Target, 7,8-dihydroneopterin aldolase from Pseudomonadota: MSPMDDVVFIDGLRTQALIGVYDFERNGPQPLVFDVEMTMDTRAAGSSDALGDTVDYAVVAQTIEQLCAGSAFALVEALAETIAAHLLRAFPIRTVALRVTKPQAVPAARGVGVRIVRHAA

Starting design, a 91-residue minibinder: SEEGLSEEEKIALRKREASRKFLKKNGGRKASLRQILSQALFSLPALKESVEDILKELKESGYKIEDPEEKKKVVKELKKLLKEMREEAKQ

The two are predicted to dock like this:
């Protein structure tokens, strides 16, 4: 029997974080956009209709927002690692795919950033 | 208020404020115990994370522990999380 790796996701979560190496970046929070995919088996929640059997994406979004509010990393890679590790620790998920975008860092681009995938231990 | 604080102190203050905002919004037990404790641990310096410090932070954030059995469960889960985090740091 092969398990299905269903996905609970958040697309385009807008938040803010102090992020960057340059002095002008350290003056205040910058906008960040997160795209999050969390793999788990959703069949139990589909059967029970119970919130306790799934990952509550509203709590995930609040978690990301508060981790960003308390962060002062230089690199988006470090912020992404911190958030991914926290999500895997706090939620019953097998895998997190996390994309962190700085929408204003390169004006000619729609955004720049990093995408990482991390697995539960 | 961040006036007169070192950069480390400013970061710690922001972490504590962020954690308290999360706990206030979720202190009605919307989030699981593990999620609440993970966020509270985010607010403290890694080298000074103790059971007593976390329990104090929960109380100050409005997360009330109502009886001794609940406290035992909180302490047990917290020790488990601290152990997991220390193992992650070794890698």
């Amino acid at each position: 029997m092969s398990p299905m790796d269903d996905v609970v996701f958040i697309d385009g979560l807008r938040t803010q974080a102090l992020i960057g190496v340059y002095d002008f970046e350290r003056n205040g929070p910058q906008p960040l956009v997160f795209d999050v995919e969390m793999t788990m088996d959703t069949r139990a929640a589909g059967s029970s209709d119970a919130l306790g059997d799934t990952v509550d994406y509203a709590v995930v979004a609040q978690t990301i927002e508060q981790l960003c509010a308390g962060s002062a990393f230089a690199l988006v890679e470090a912020l992404a690692e911190t958030i991914a590790a926290h999500l895997l620790r706090a939620f019953p998920i097998r895998t997190v795919a996390l994309r962190v975008t700085k929408p204003q860092a390169v004006p000619a681009a729609r955004g720049v950033g990093v995408r990482i995938v991390r697995h539960a231990a | 208020s961040e006036e007169g604080l070192s950069e480390e102190e400013k970061i710690a203050l922001r972490k504590r404020e962020a954690s308290r905002k999360f706990l206030k919004k979720n202190g009605g037990r919307k989030a699981s115990l593990r999620q609440i404790l993970s966020q509270a641990l985010f607010s403290l310096p890694a080298l000074k994370e103790s059971v007593e410090d976390i329990l104090k932070e929960l109380k100050e954030s409005g997360y009330k522990i109502e009886d001794p059995e609940e406290k035992k469960k909180v302490v047990k889960e917290l020790k488990k999380l601290l152990k997991e985090m220390r193992e992650e740091a070794k890698q």

The site is mostly helical. One stretch of the target runs from Val59 through Gln62, Thr63, Gln66 and Leu67 to Gly70 and the loop residue Ala72, while another carries His86, Arg89, Ala90 and Phe91. The binder's helix 1 lies along the first stretch, helix 2 spans both, and helix 4 meets target Arg89.

All structures and changes in binding here come from computation, not measurement. Each variant makes replacements in the best binder so far, called the reference, and is compared with it.

## Q39M

Would the binder bind better or worse after Q39M?

Result: Far better, by prediction, and the variant becomes the reference. Gln39, on helix 2, only grazes target Thr63, Gln66, Leu67 and His86, whereas methionine packs against Thr63, Gln66 and Leu67. Its flexible, nonpolar chain probably suits their carbon surfaces better than an amide does.

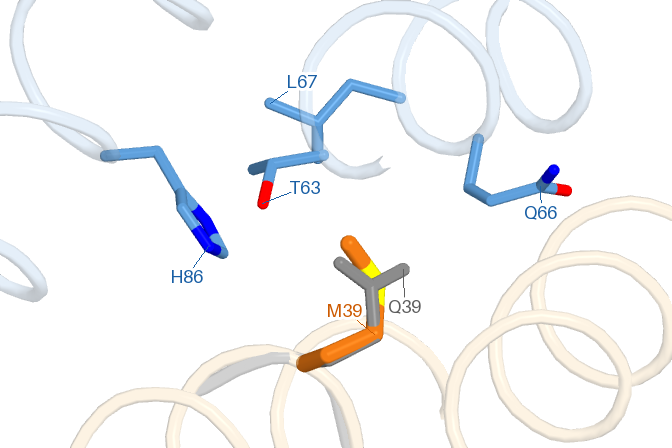
Q39M, with the old side chain gray, the new one orange, and target Thr63, Gln66, Leu67 and His86 blue. Only one of the repeated predictions is pictured each time, with dashes for its possible hydrogen bonds; some don't hold up in repeat predictions, and the text doesn't count them.

## M39I

Does M39I favour or disfavour binding?

Result: It strongly disfavours predicted binding. Isoleucine keeps target Leu67 but loses Thr63 and Gln66, and binder Phe22 loses target Val59. Being hydrophobic seems insufficient here: isoleucine branches near the backbone and lacks methionine's reach.

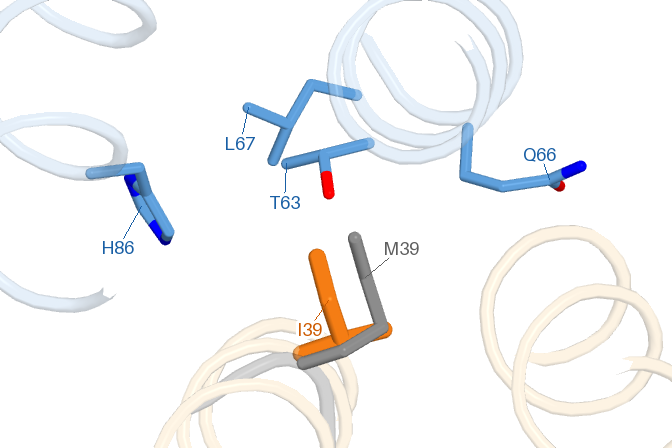
M39I beside target Thr63, Gln66, Leu67 and His86.

## A18L, F22M and K30E

Do A18L, F22M and K30E reduce the binder's hold on the target?

Result: Yes, the predicted hold is greatly reduced, with no reliable bound arrangement. In the reference, helix 1 sets Ala18 against target Gln66 and Ala69, and Phe22 against target Val59, Gln62, Thr63 and Gln66; the loop residue Lys30 skims target Asp56 and Val59. Leucine may crowd a space suited to alanine, but the effects cannot be separated.

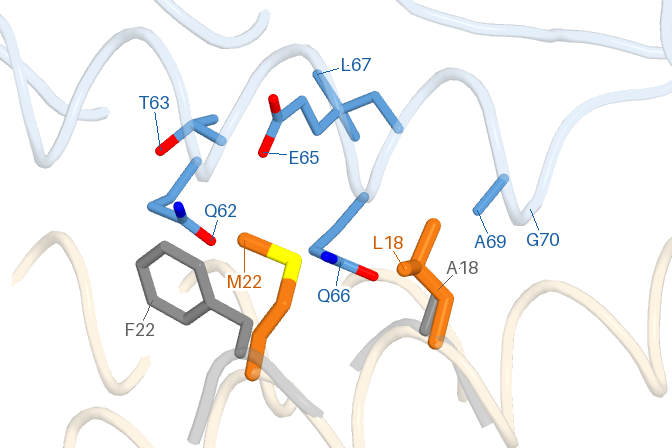
F22M and A18L, laid onto the earlier design's pose, near target Gln62, Thr63, Gln66 and Ala69.

## R29E

What does R29E do to the interaction?

Result: It tightens the modelled interaction and is carried forward. This loop position goes from positive to negative, but neither residue touches the target steadily, so its contacts do not explain the gain.

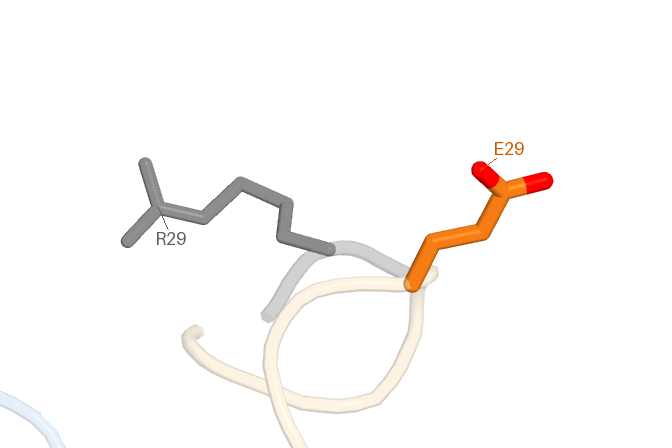
R29E, with no target residue close enough to draw.

## K30L

Is binding better or worse after K30L?

Result: Much worse, in the prediction. Lys30 rests on target Val59 from the binder's loop, while leucine hardly reaches it. Lysine's length or charge may matter more than added hydrophobicity.

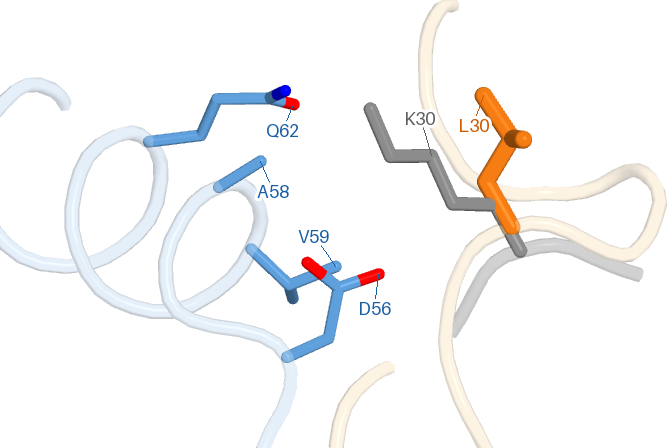
K30L near target Asp56, Ala58, Val59 and Gln62.

## K71R

Is binding favoured or disfavoured by K71R?

Result: Neither; predicted binding is about the same, and the reference keeps Lys71. The replacement preserves a positive charge on helix 4, and neither side chain makes lasting contact with the target.

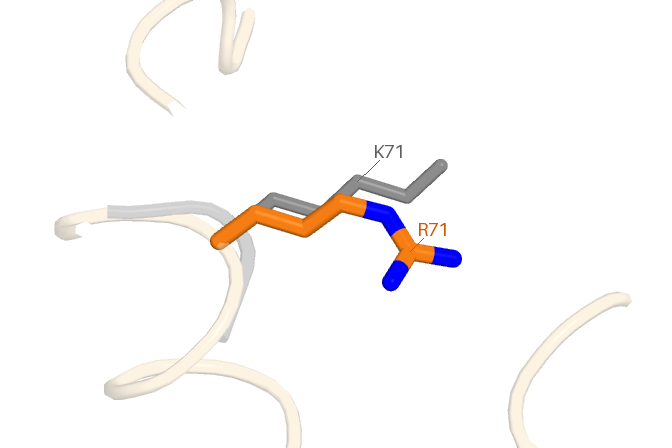
K71R, with no target residue within drawing distance.

## F22L, K25G and L81F

Do F22L, K25G and L81F weaken the binder's hold?

Result: Yes, the computed hold is far weaker, and the binder's placement becomes uncertain. The variant removes the ring of Phe22, strips away the Lys25 side chain that lies against target Gln62, and enlarges Leu81 beside target Arg89. Glycine could also destabilise helix 1, though no single replacement can be blamed.

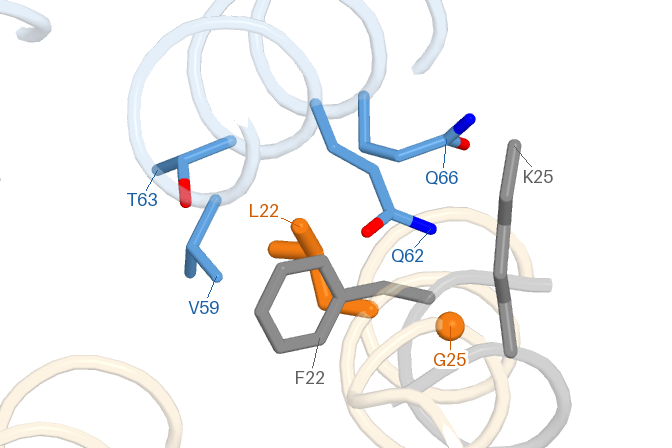
F22L and K25G beside target Val59, Gln62, Thr63 and Gln66.

## Q35W

How does Q35W affect the interaction?

Result: It greatly loosens the predicted interaction. Gln35, on helix 2, sits against target Ala90 and Phe91; with tryptophan, no dependable complex emerges. The bulky ring probably lacks room, even though these neighbours are nonpolar.

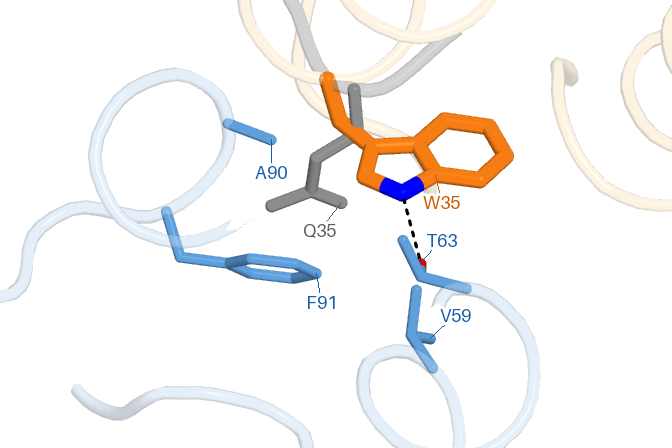
Q35W near target Val59, Thr63, Ala90 and Phe91.

## F22D

Would the binder fare better or worse with F22D?

Result: Far worse, according to the prediction, which cannot place it with confidence. Phe22 spreads across target Val59, Gln62, Thr63 and Gln66. Aspartate is probably too short to cover that surface, and its charge is costly to bury.

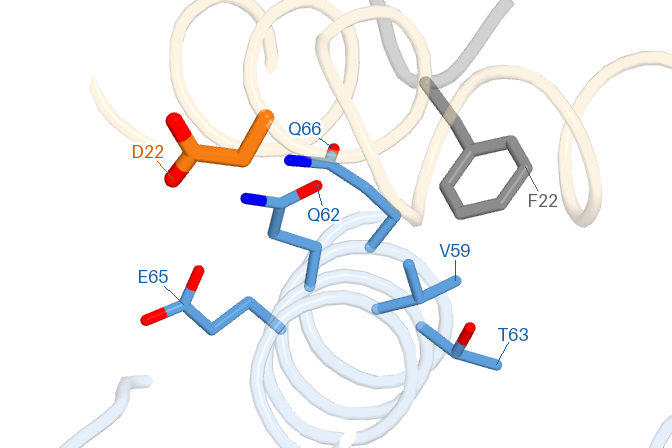
F22D, laid onto the earlier design's pose, near target Val59, Gln62, Thr63 and Gln66.

## E17R, S38V and L44F

Do E17R, S38V and L44F favour or disfavour binding?

Result: They favour predicted binding, and all three enter the reference. On helix 2, Ser38 only brushes target His86, Arg89 and Ala90, while valine's methyl groups pack against them. Binder Met39 also trades target Gln66 for His86. Positions 17, on helix 1, and 44, in a loop, have no steady target contact before or after. Valine offers the most visible explanation, but its share is not isolated.

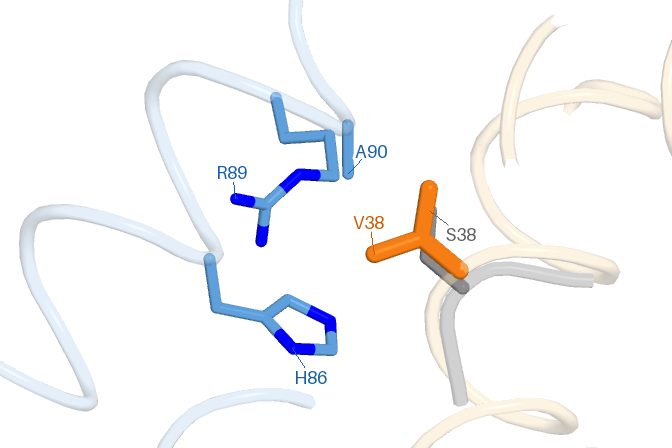
S38V beside target His86, Arg89 and Ala90.

## V38N

Does V38N reduce how well the binder holds on?

Result: Yes, the predicted hold is reduced. Asparagine still rests on target Ala90, but exchanges valine's packing on His86 and Arg89 for hydrogen bonds, including to the His86 backbone. Binder Met39 loses target Thr63 and His86, while binder Phe42 picks up His86. The new bonds apparently fail to repay the lost packing and the cost of taking an amide out of water.

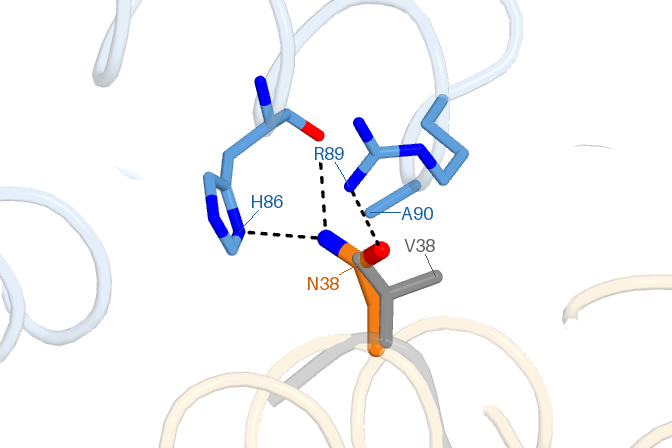
V38N beside target His86, Arg89 and Ala90.

## F22L

What does F22L alone do to the interaction?

Result: It sharply loosens the modelled interaction. Of the ring's target partners, leucine retains only Gln66, which binder Lys21 stops touching. A new salt bridge between binder Glu7 and target Arg26 does not compensate. As with aspartate, the likely problem is losing a broad, flat surface.

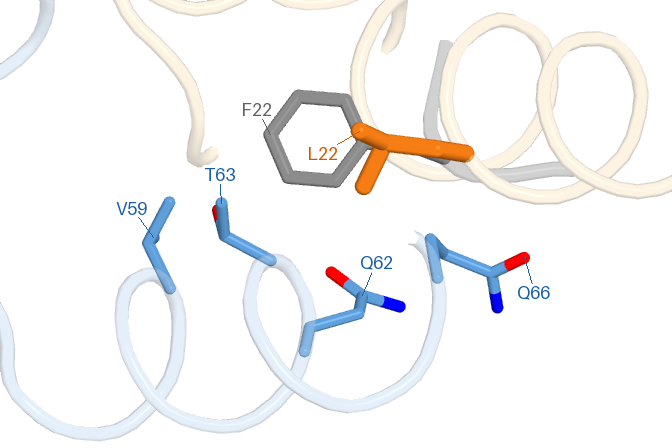
F22L beside target Val59, Gln62, Thr63 and Gln66.

## I11N, A18P and M39S

Would binding be better or worse after I11N, A18P and M39S?

Result: Far worse is the prediction, with no trustworthy placement. The variant gives up the nonpolar side chains of Ile11, on target Ala72, and Met39, on target Thr63, Leu67 and His86. Proline may also distort helix 1 where it meets target Gln66 and Ala69. Any of these could contribute.

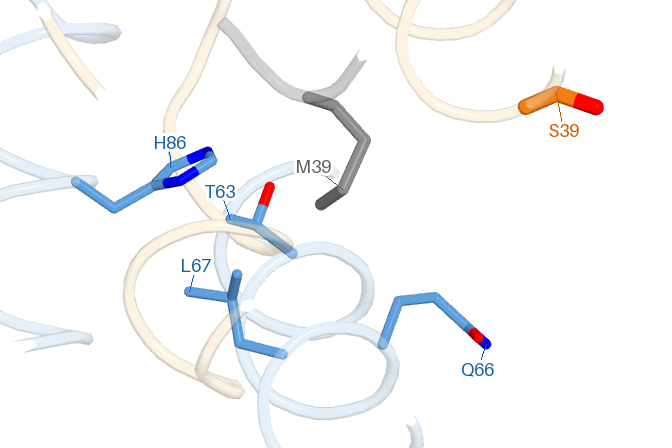
M39S, laid onto the earlier design's pose, near target Thr63, Gln66, Leu67 and His86.

## M39S

Does M39S by itself favour or disfavour binding?

Result: It disfavours computed binding. Serine hydrogen-bonds to target Gln66 through both backbone and side chain, but methionine's packing on Thr63, Leu67 and His86 disappears, as does binder Lys21's contact with Gln66. Again, hydrogen bonds seem a poor exchange for nonpolar packing.

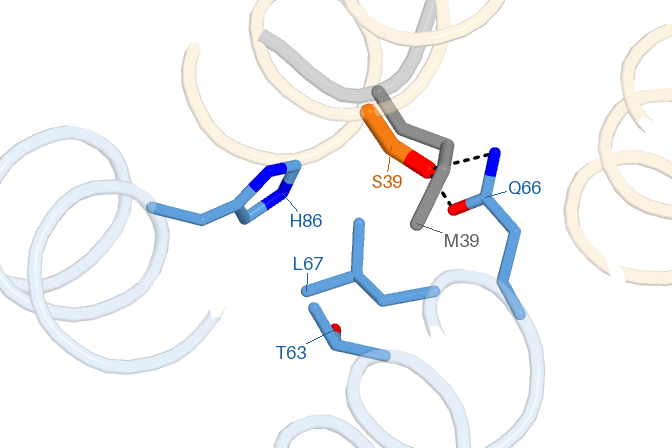
M39S beside target Thr63, Gln66, Leu67 and His86.

## R14P, F22M and L81V

Is the binder's hold reduced by R14P, F22M and L81V?

Result: Yes, the expected hold falls steeply, and the bound arrangement is uncertain. Proline replaces an arginine lying against target Gly70 and may disrupt helix 1. The Phe22 ring goes too, and valine shortens helix 4's reach toward target Arg89. Their separate costs are unknown.

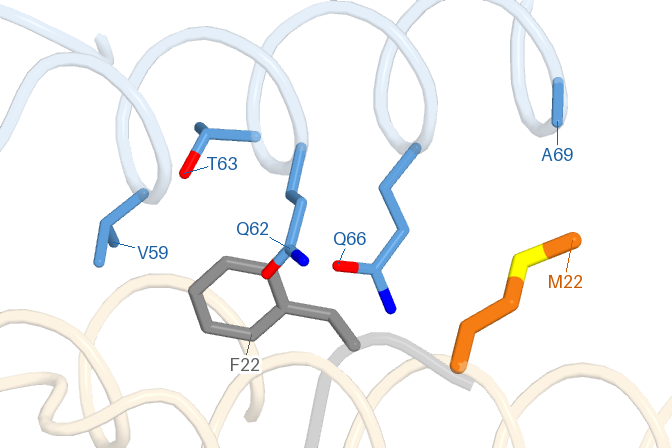
F22M near target Val59, Gln62, Thr63, Gln66 and Ala69.

## I11V, F22M and M39I

What happens to the interaction with I11V, F22M and M39I?

Result: It is predicted to loosen greatly, leaving no convincing complex. All three positions stay hydrophobic but change shape, including a shorter side chain facing target Ala72. M39I alone is damaging in an earlier reference, so it plausibly contributes here.

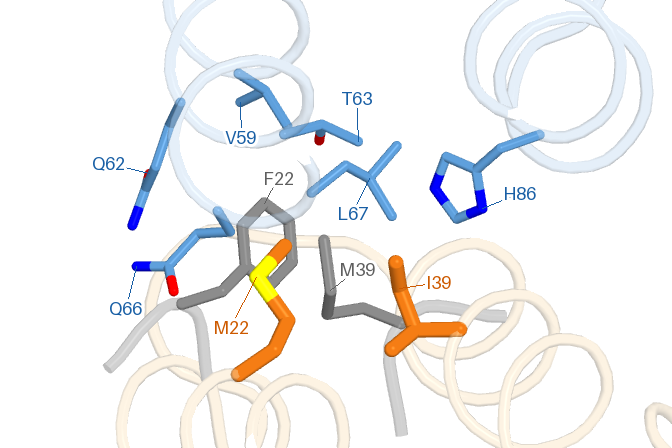
F22M and M39I near target Val59, Gln62, Thr63, Gln66, Leu67 and His86.

## M39T

Would the binder bind better or worse after M39T?

Result: Much worse, as modelled. Threonine merely grazes target Gln66 and His86, where methionine packs against Thr63, Leu67 and His86, and binder Lys21 loses target Gln66. Short reach probably hurts threonine, isoleucine and serine alike. Branching near the backbone may add a penalty, since unbranched serine loses less.

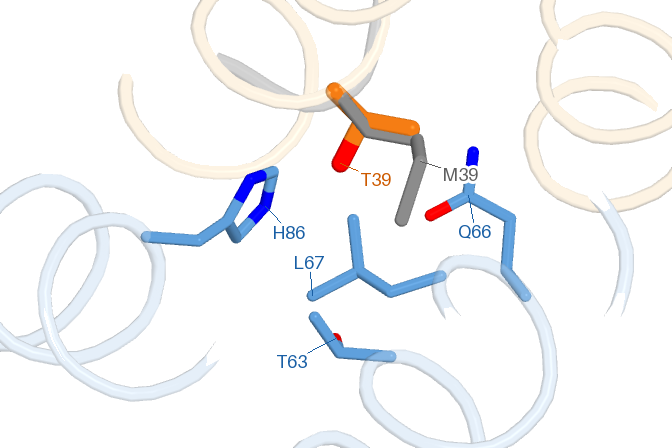
M39T beside target Thr63, Gln66, Leu67 and His86.

## What the target wants

The best design carries Q39M, R29E, E17R, S38V and L44F, and is predicted to bind far better than the start, with a confidently modelled interface.

Final sequence: SEEGLSEEEKIALRKRRASRKFLKKNGGEKASLRQILVMALFSFPALKESVEDILKELKESGYKIEDPEEKKKVVKELKKLLKEMREEAKQ

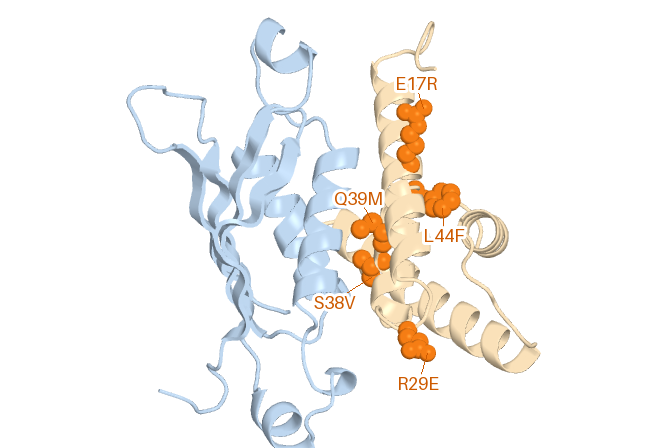
The final complex, with the target pale blue, the binder pale orange, and side chains that differ from the start as orange spheres.

The predictions favour closely fitted nonpolar side chains at three binder positions: phenylalanine at 22 across target Val59, Gln62, Thr63 and Gln66; long, unbranched methionine at 39 against target Thr63, Leu67 and His86; and compact valine at 38 against target His86, Arg89 and Ala90. They also prefer lysine to leucine at binder position 30 and, for unclear reasons, glutamate to arginine at 29.

Around this core, binder Asn26 hydrogen-bonds to target Gln62, binder Phe42 covers target Leu67 and Gly70, and binder Glu88 forms a salt bridge with target Arg89, though no variant tests these residues.

The predictions argue against losing the ring at binder position 22, short or branched side chains at 39, tryptophan's bulk at 35, and trading packing for hydrogen bonds at 38 or 39. More tentatively, since the evidence comes only from combined replacements, they favour keeping proline and glycine out of helix 1.